# Tuning an antibody against a viral NFACT domain

The target is the NFACT RNA-binding domain-containing protein from Phycodnaviridae.

Target sequence: MKTYISRDGIQIKVGENAKENDSLTLSSYPREWWMHVDGGPGSHVIICHEENTIPKETKRDAALLAIHHSKSSSAKVVRVNLVRVDQVIKDERIKNHGQVYLDGEVMQLVVFPNKERARLDRFLS

Starting antibody Fv, with heavy (HC) and light (LC) chains each numbered sequentially: VH: QVQLQESGPGLVKPSQTLSLTCSFSGFSASNPFIGVGWIRQPSGKGLEWLAHIFFNGREVYNPSLKSRLTISKDTSKNQVSLKITSVTAADTAVYFCARFEIDDFYFDSWGQGTLVTVSS VL: DIQMTQSTSSLSASVGDRVTITCRASQSIGRYLNWYQQKPGKAVKLLIYWASSLHSGVPSRFSGSGSGTDYTLTISSLQQEDFATYFCQQQGGNQWTFGQGTKLEIK

Predicted starting complex, target first:
Amino acid sequence: MKTYISRDGIQIKVGENAKENDSLTLSSYPREWWMHVDGGPGSHVIICHEENTIPKETKRDAALLAIHHSKSSSAKVVRVNLVRVDQVIKDERIKNHGQVYLDGEVMQLVVFPNKERARLDRFLS
Amino acid sequence: QVQLQESGPGLVKPSQTLSLTCSFSGFSASNPFIGVGWIRQPSGKGLEWLAHIFFNGREVYNPSLKSRLTISKDTSKNQVSLKITSVTAADTAVYFCARFEIDDFYFDSWGQGTLVTVSS
Amino acid sequence: DIQMTQSTSSLSASVGDRVTITCRASQSIGRYLNWYQQKPGKAVKLLIYWASSLHSGVPSRFSGSGSGTDYTLTISSLQQEDFATYFCQQQGGNQWTFGQGTKLEIK
Repeated sequence: MKTYISRDGIQIKVGENAKENDSLTLSSYPREWWMHVDGGPGSHVIICHEENTIPKETKRDAALLAIHHSKSSSAKVVRVNLVRVDQVIKDERIKNHGQVYLDGEVMQLVVFPNKERARLDRFLS
Repeated sequence: QVQLQESGPGLVKPSQTLSLTCSFSGFSASNPFIGVGWIRQPSGKGLEWLAHIFFNGREVYNPSLKSRLTISKDTSKNQVSLKITSVTAADTAVYFCARFEIDDFYFDSWGQGTLVTVSS
Repeated sequence: DIQMTQSTSSLSASVGDRVTITCRASQSIGRYLNWYQQKPGKAVKLLIYWASSLHSGVPSRFSGSGSGTDYTLTISSLQQEDFATYFCQQQGGNQWTFGQGTKLEIK
């Protein structure tokens, strides 16, 4: 499990495997924020922030970390889903680690990773 | 059978550090889907949540206690510890530890409590 | 931070009575409200979790209701063993704060 600090000083936590994704998501508070790339495998990303508005720099930092920790990391355009933690459902029928359903309205960010390389490089040094 | 038991010094002098240990059985500190919290109760008063630790490593503290708290786990001993620095008479209370499961966030099993008195 | 208020510090009631204990949150906490029972000399017991779900082994005379900011614990027919102090507790954020408690006394 990796912990990053956004430019706004907010913690961003990233699961590194399916079991860590489960434990991270299930230990996250209902008002925290959850991110995952759309349409493919990737890490669960938690923004440790409980306010209704996520600071802009934190939202972009988290989206790039979600992409970096996914199978979509080399794509030109990636969509990233954003919900509250309490919208993430681990139904008793979901037996595979890391699998969830999203309830209610799902926000999406459209990211062009090649145009954001400098932002990502700040976390990789 | 889930069981938790608190142990502490009984009596501690003002300005010292209070150390408490929660020993438990029926679940493991190596299980990342479980956690333990600490709650206290001054005589004749209500319950006050102090801190909790998820066995995956997340820790949260009551902000009103101004970082005097440290919670930690010892996986090999199946124990969770709480330290409270710079104690005063206001820290005199019965101290409880309690188990919770991840995602549930309620204390489903409690210890019997241990009295700690802060007195000179 | 979210504050929990149990406005009634004590209640008197007789065996067989229907008893209602209330709890209010300072902001919306949804379903993330629990009820606990405390008796002198005994471990604290969980009664109700997620506002209305009955914990395993708790008698069916206990029920919980509410959402948003206003919550109630109801005992449909009070028994001798139900005289205790009852606490609500919120878990809607990272601080798991308790109400002040309501002591339920005989008579």

Every structure and outcome here is computed, and none is measured.

## The CDR loops of both chains

What does LC I29V/G92Q do? It trims an isoleucine in CDR-L1 and gives a CDR-L3 glycine a polar side chain. The starting antibody cannot be placed reliably on the target, so its contacts are unknown.

Result: The design is predicted to bind more weakly, and its placement is also uncertain. The starting antibody remains the incumbent, the best design so far and the base for the next swap.

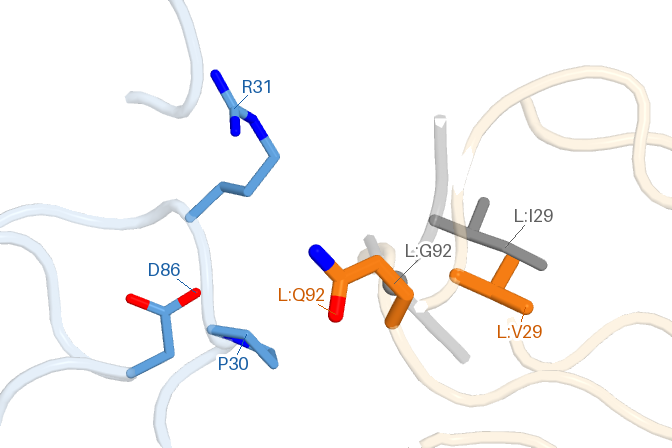
LC I29V/G92Q near target Pro30, Arg31 and Asp86, with old side chains in gray, new ones in orange and target residues in blue. Only one of the repeated predictions is pictured each time, with dashes for its possible hydrogen bonds; the text goes by what most predictions agree on, which may be fewer bonds.

What about HC F105Y, which adds a hydroxyl to a ring in CDR-H3?

Result: Predicted binding is weaker. With no dependable model of the complex, the cause stays open.

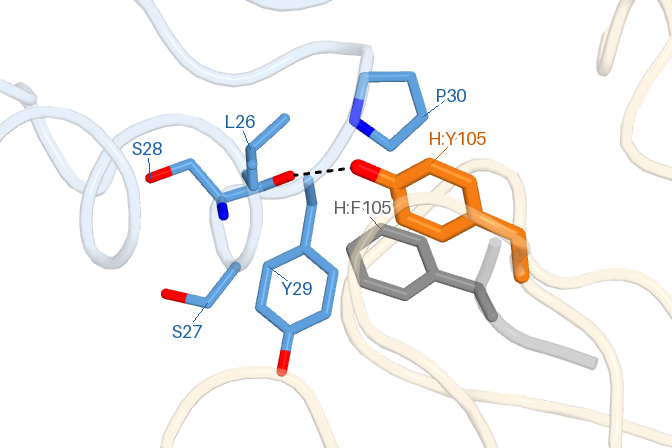
HC F105Y beside target Leu26, Ser27, Ser28, Tyr29 and Pro30.

How does HC F54M with LC Y32V fare, making aromatic residues in CDR-H2 and CDR-L1 aliphatic?

Result: This pair is predicted to bind more weakly than the incumbent. No clear binding mode emerges, and neither swap can be singled out.

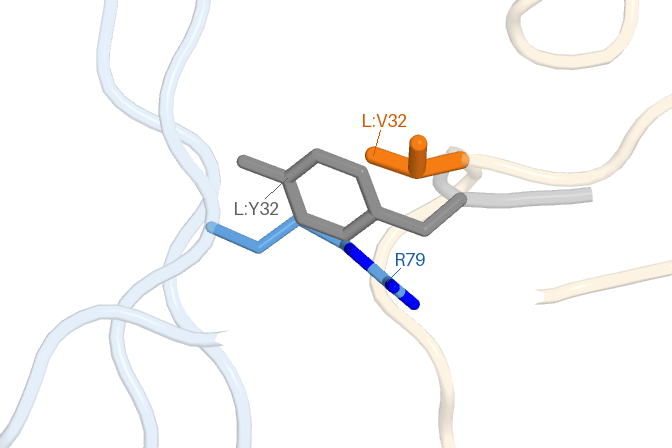
LC Y32V near target Arg79, with the old binder laid onto the new pose.

What if HC F54P alone puts a proline in that CDR-H2 position?

Result: Again the antibody is expected to bind more weakly. Proline removes the aromatic ring and constrains the backbone, but there are no trustworthy contacts to show which matters.

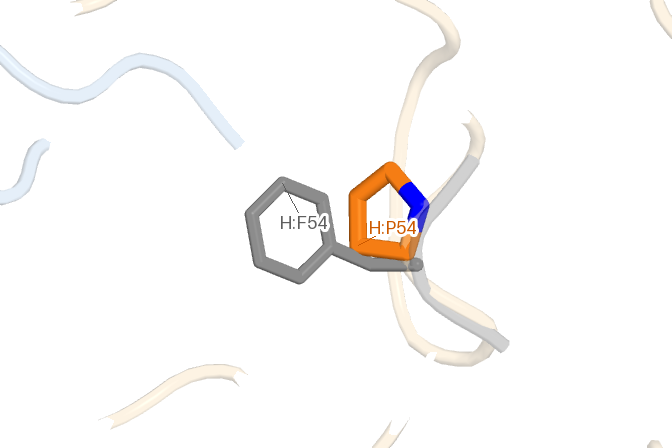
HC F54P, with the old binder laid onto the new pose and no target residue close enough to draw.

What happens with HC P32I and LC Y32E, which replace a CDR-H1 proline and put an acid in CDR-L1?

Result: The prediction is for weaker binding, with the docking too uncertain to explain it.

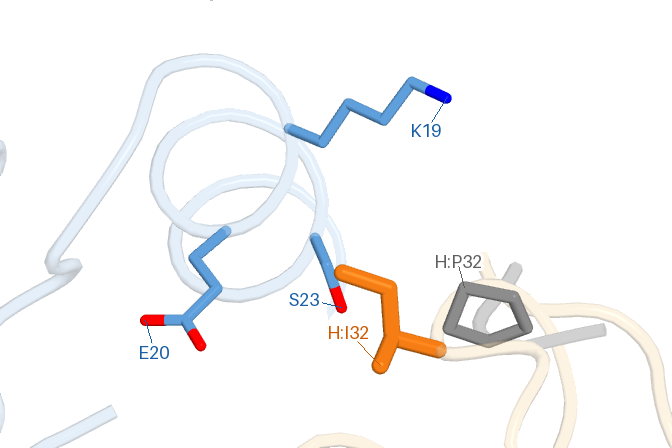
HC P32I near target Lys19, Glu20 and Ser23.

How about HC R58Y with LC S28D, taking a positive charge from CDR-H2 and adding a negative one to CDR-L1?

Result: This more negative antibody is predicted to bind more weakly. It has no settled position from which to read a reason.

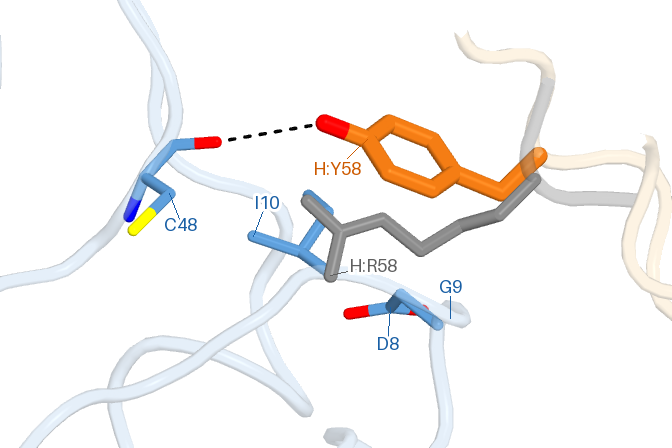
HC R58Y near target Asp8, Gly9, Ile10 and Cys48, with the old binder laid onto the new pose.

What does HC D103Y do, trading a CDR-H3 aspartate for an aromatic ring?

Result: The design is predicted to bind more tightly and becomes the incumbent. The complex now has a credible structure, in which HC Tyr103 rests against target Leu26 and their backbones share a hydrogen bond. A ring probably suits this hydrophobic neighbor better than a carboxylate does.

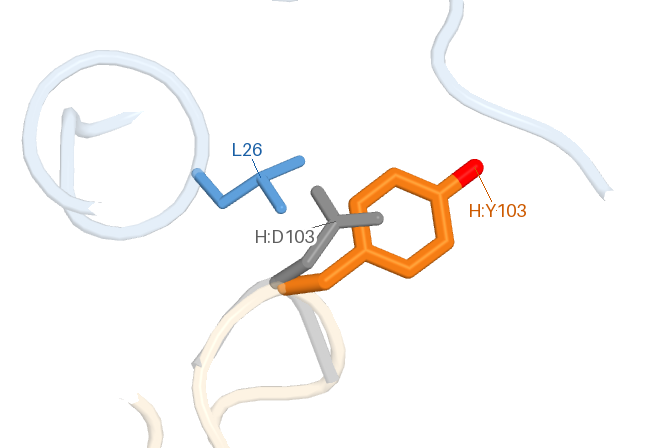
HC D103Y beside target Leu26.

## Around the target's Tyr29–Arg31 loop

What follows from HC R58K with LC G93N? HC Arg58 lies against target Lys13 and Tyr29, hydrogen-bonds to Ser28 and the Ser27 backbone, and forms a salt bridge with Glu32. LC Gly93, in CDR-L3, grazes target Tyr29 and Glu50.

Result: Predicted binding is much weaker, and the placement becomes unreliable. Lysine may not reproduce arginine's hydrogen bonds, or asparagine may not fit where glycine did.

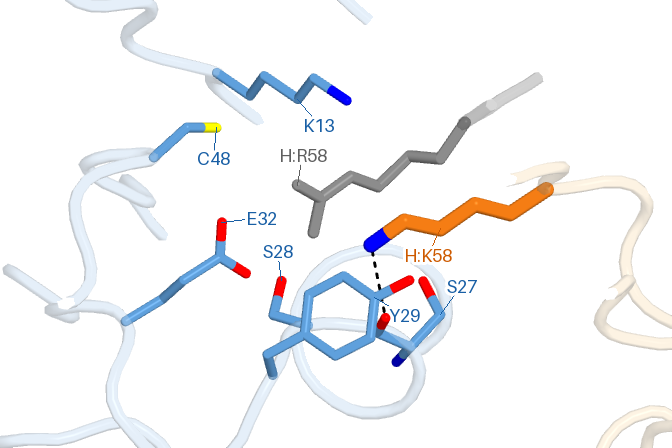
HC R58K among target Lys13, Ser27, Ser28, Tyr29, Glu32 and Cys48.

What about LC N94F in CDR-L3? The asparagine touches target Tyr29 and Glu50, hydrogen-bonding to Glu50 through both backbone and side chain.

Result: The design is predicted to bind far more weakly, with no clear docking. Phenylalanine's side chain cannot hydrogen-bond to the glutamate and may be too bulky here.

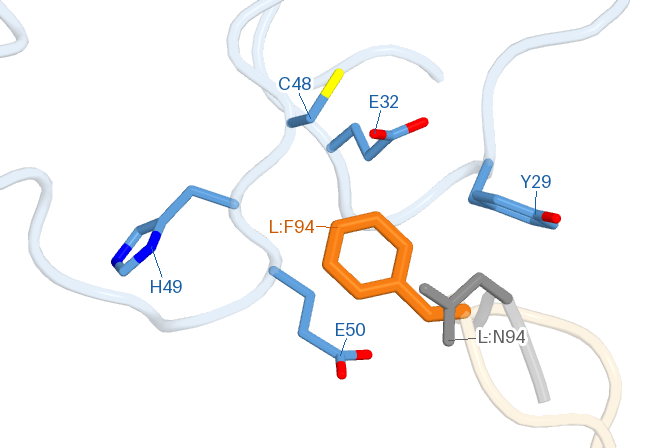
LC N94F near target Tyr29, Glu32, Cys48, His49 and Glu50.

How does LC G92F fare? The glycine only brushes target Pro30, Arg31 and Glu50.

Result: Much weaker binding is predicted, and the binding mode becomes uncertain. The contacts offer no explanation, though the loop may struggle to accommodate a ring in this particular sequence.

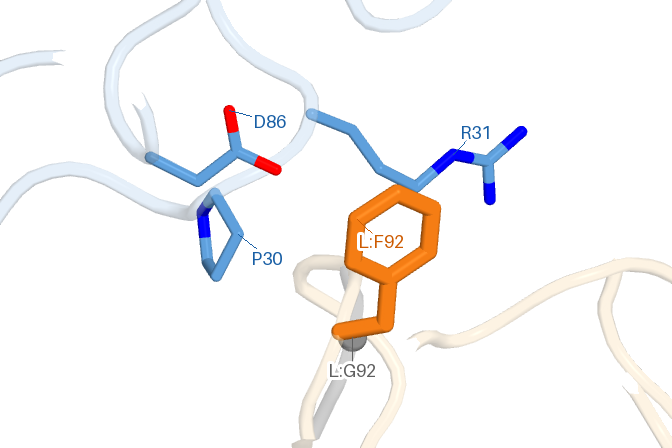
LC G92F near target Pro30, Arg31 and Asp86.

What does LC Y32V do by itself? In the incumbent, this tyrosine leans on target Pro30.

Result: The antibody is expected to bind far more weakly and loses its defined position. Aromatic rings stack well on proline, and valine is probably too short to substitute.

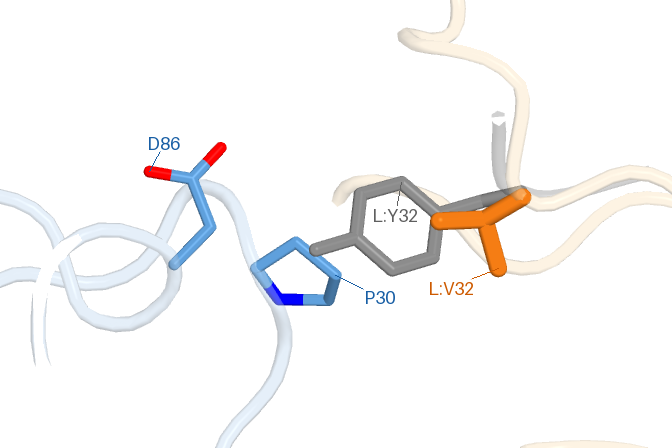
LC Y32V near target Pro30 and Asp86, with the variant laid onto the earlier design's pose.

What happens with HC V60L/Y103M? HC Val60, in CDR-H2, touches target Tyr29, while HC Tyr103 makes the packing contact and backbone bond with target Leu26.

Result: This design is predicted to bind much more weakly, and its contacts cannot be trusted. Losing the tyrosine ring is a plausible cause, but leucine could also crowd target Tyr29.

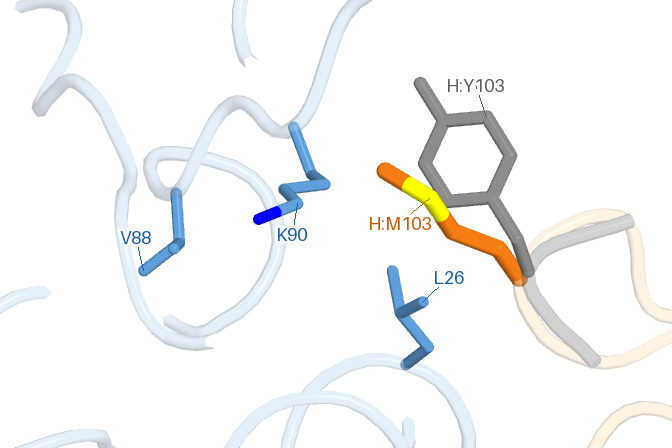
HC Y103M near target Leu26, Val88 and Lys90.

And LC S28R in CDR-L1? The serine's backbone hydrogen-bonds to target Arg31.

Result: Binding is predicted to be far weaker, with no dependable placement. Repulsion between the arginines is possible. However, aspartate here also fared poorly in an earlier pair, so charge may not be the whole story.

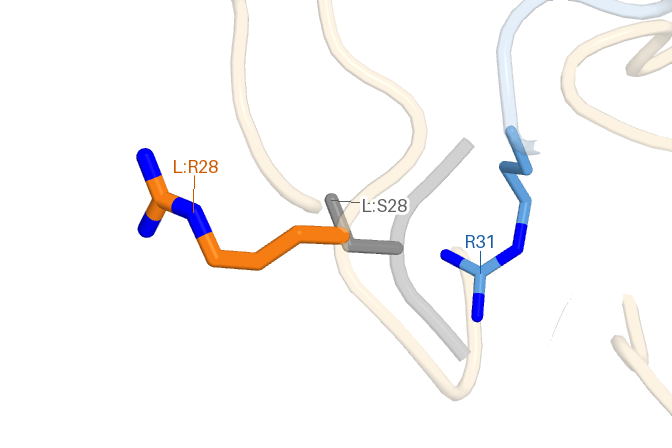
LC S28R beside target Arg31.

What comes of LC Q91G/N94L in CDR-L3? LC Gln91 makes glancing contact with target Pro30, and LC Asn94 touches target Tyr29 and bonds to Glu50.

Result: The pair is predicted to bind much more weakly and cannot be placed with confidence. Like phenylalanine, leucine offers target Glu50 no polar side chain, although the new glycine might also loosen the loop.

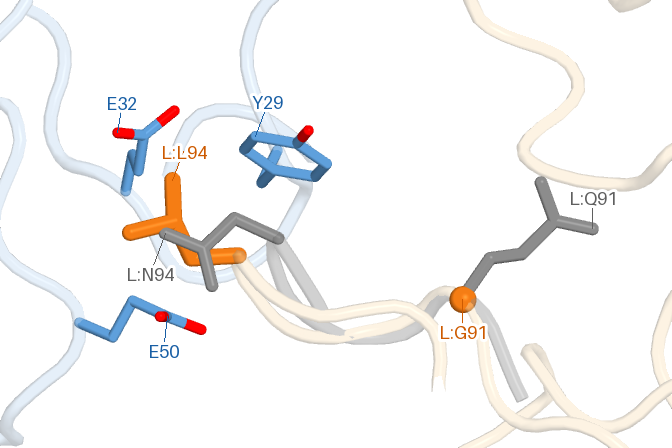
LC Q91G/N94L with target Tyr29, Glu32 and Glu50.

## The heavy chain and the target helix

What does HC I102S do? This CDR-H3 isoleucine sits against Ser23, Leu26 and Ser27 in a target helix.

Result: The design is predicted to bind much more tightly and takes over as the incumbent. HC Ser102 touches only target Leu26, but other loops gain contacts: HC Phe33 meets Leu26, while HC Asn56 and the HC Pro32 backbone hydrogen-bond to target Ser23. HC Arg58 gives up its packing against target Lys13 and its bond to target Ser28. The smaller side chain probably lets CDR-H1 and CDR-H2 settle against the helix.

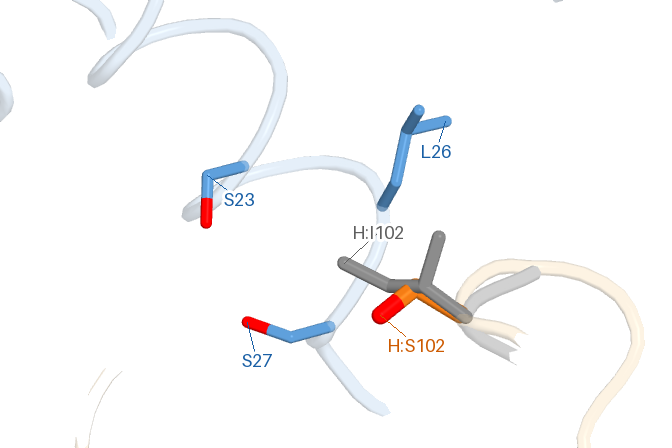
HC I102S beside target Ser23, Leu26 and Ser27.

How does HC N56I fare in CDR-H2? The asparagine hydrogen-bonds to target Ser23 and Ser27, and to the Ser23 backbone.

Result: Far weaker binding is predicted. The isoleucine lies against target Ser23 and Leu26 without those bonds. HC Pro32 and Phe33 lose contact with target Lys19, and Pro32 loses its bond to target Ser23. HC Ser102 gains a bond to the target Leu26 backbone, but this apparently cannot make up for leaving the target serines without their polar partner.

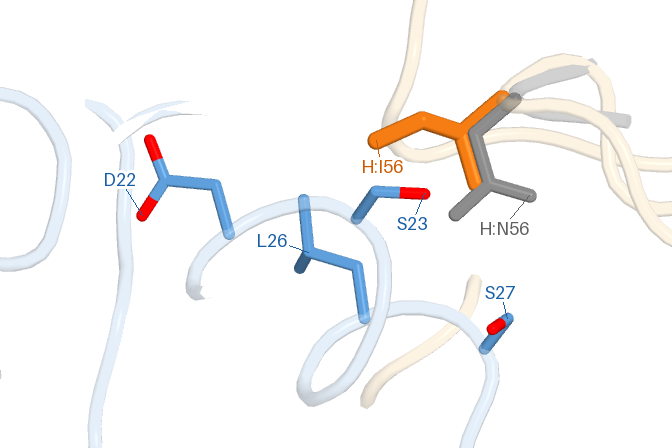
HC N56I near target Asp22, Ser23, Leu26 and Ser27, with the old binder laid onto the new pose.

## CDR-L3 between target Arg31 and Glu50

What does LC G92F/N94S do? LC Gly92 still skims target Pro30, Arg31 and Glu50, and LC Asn94 still touches target Tyr29 and bonds to Glu50.

Result: The pair is predicted to bind more tightly, making this the new incumbent. LC Phe92 lies against target Pro30 and Arg31, with a backbone-to-backbone bond to Arg31. LC Ser94 keeps the Tyr29 contact and the hydrogen bonds to Glu50.

Elsewhere, HC Tyr103 reaches target Lys90 and bonds to its backbone, while HC Arg58 comes close to the like-charged target Lys13. The backbone bonds from HC Pro32 to target Ser23 and from LC Ser28 to target Arg31 disappear. LC G92F alone was strongly disfavored earlier, so the smaller Ser94, the intervening HC I102S, or both may have made room for the ring.

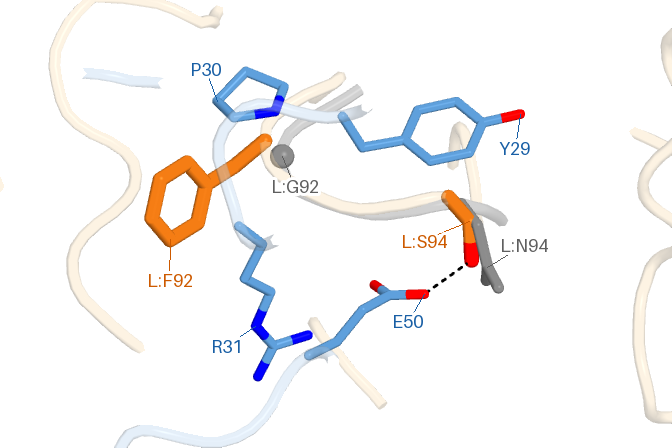
LC G92F/N94S with target Tyr29, Pro30, Arg31 and Glu50.

## The whole interface

This last incumbent is the best design overall. It carries HC I102S/D103Y and LC G92F/N94S, has a confidently modelled interface, and is predicted to bind far more tightly than the starting antibody.

Final sequence: VH: QVQLQESGPGLVKPSQTLSLTCSFSGFSASNPFIGVGWIRQPSGKGLEWLAHIFFNGREVYNPSLKSRLTISKDTSKNQVSLKITSVTAADTAVYFCARFESYDFYFDSWGQGTLVTVSS VL: DIQMTQSTSSLSASVGDRVTITCRASQSIGRYLNWYQQKPGKAVKLLIYWASSLHSGVPSRFSGSGSGTDYTLTISSLQQEDFATYFCQQQFGSQWTFGQGTKLEIK

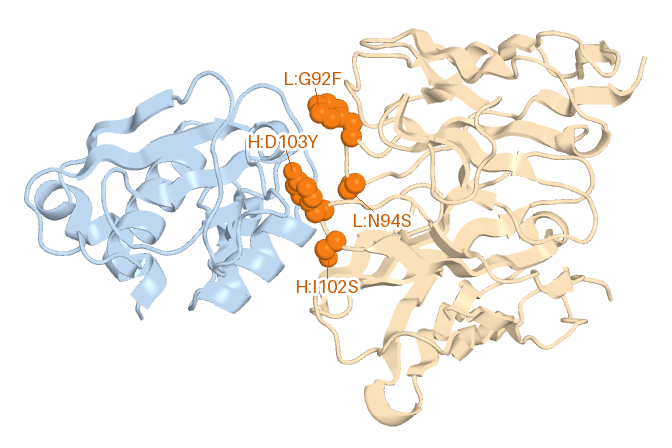
The final complex, with the target in pale blue, the binder in pale orange and side chains that differ from the start as orange spheres.

Along the target helix, the predictions favor hydrophobic contact with Leu26 and polar partners for Ser23 and Ser27. That means tyrosine at HC 103, a small residue such as serine at HC 102, and a hydrogen-bonding asparagine at HC 56, with HC Phe33 covering the helix nearby.

In the adjoining loop, target Tyr29 is surrounded by HC His52, Phe54, Arg58, Val60 and Phe105 and by LC Ser94 and Trp96. HC Arg58 also supplies the salt bridge to target Glu32. Target Pro30 is best served by aromatic rings, at LC 32 and, in the final context, LC 92. Target Arg31 meets LC Asp1, Ile2, Gln27 and Phe92, while target Glu50 appears to want a small hydrogen-bond donor at LC 94.

The predictions argue against hydrophobic side chains at HC 56 and LC 94, arginine at LC 28, tyrosine at HC 105, and removing the rings at HC 54 or LC 32. They also favor judging bulk in context, since phenylalanine at LC 92 is tolerated only in the design with serines at HC 102 and LC 94.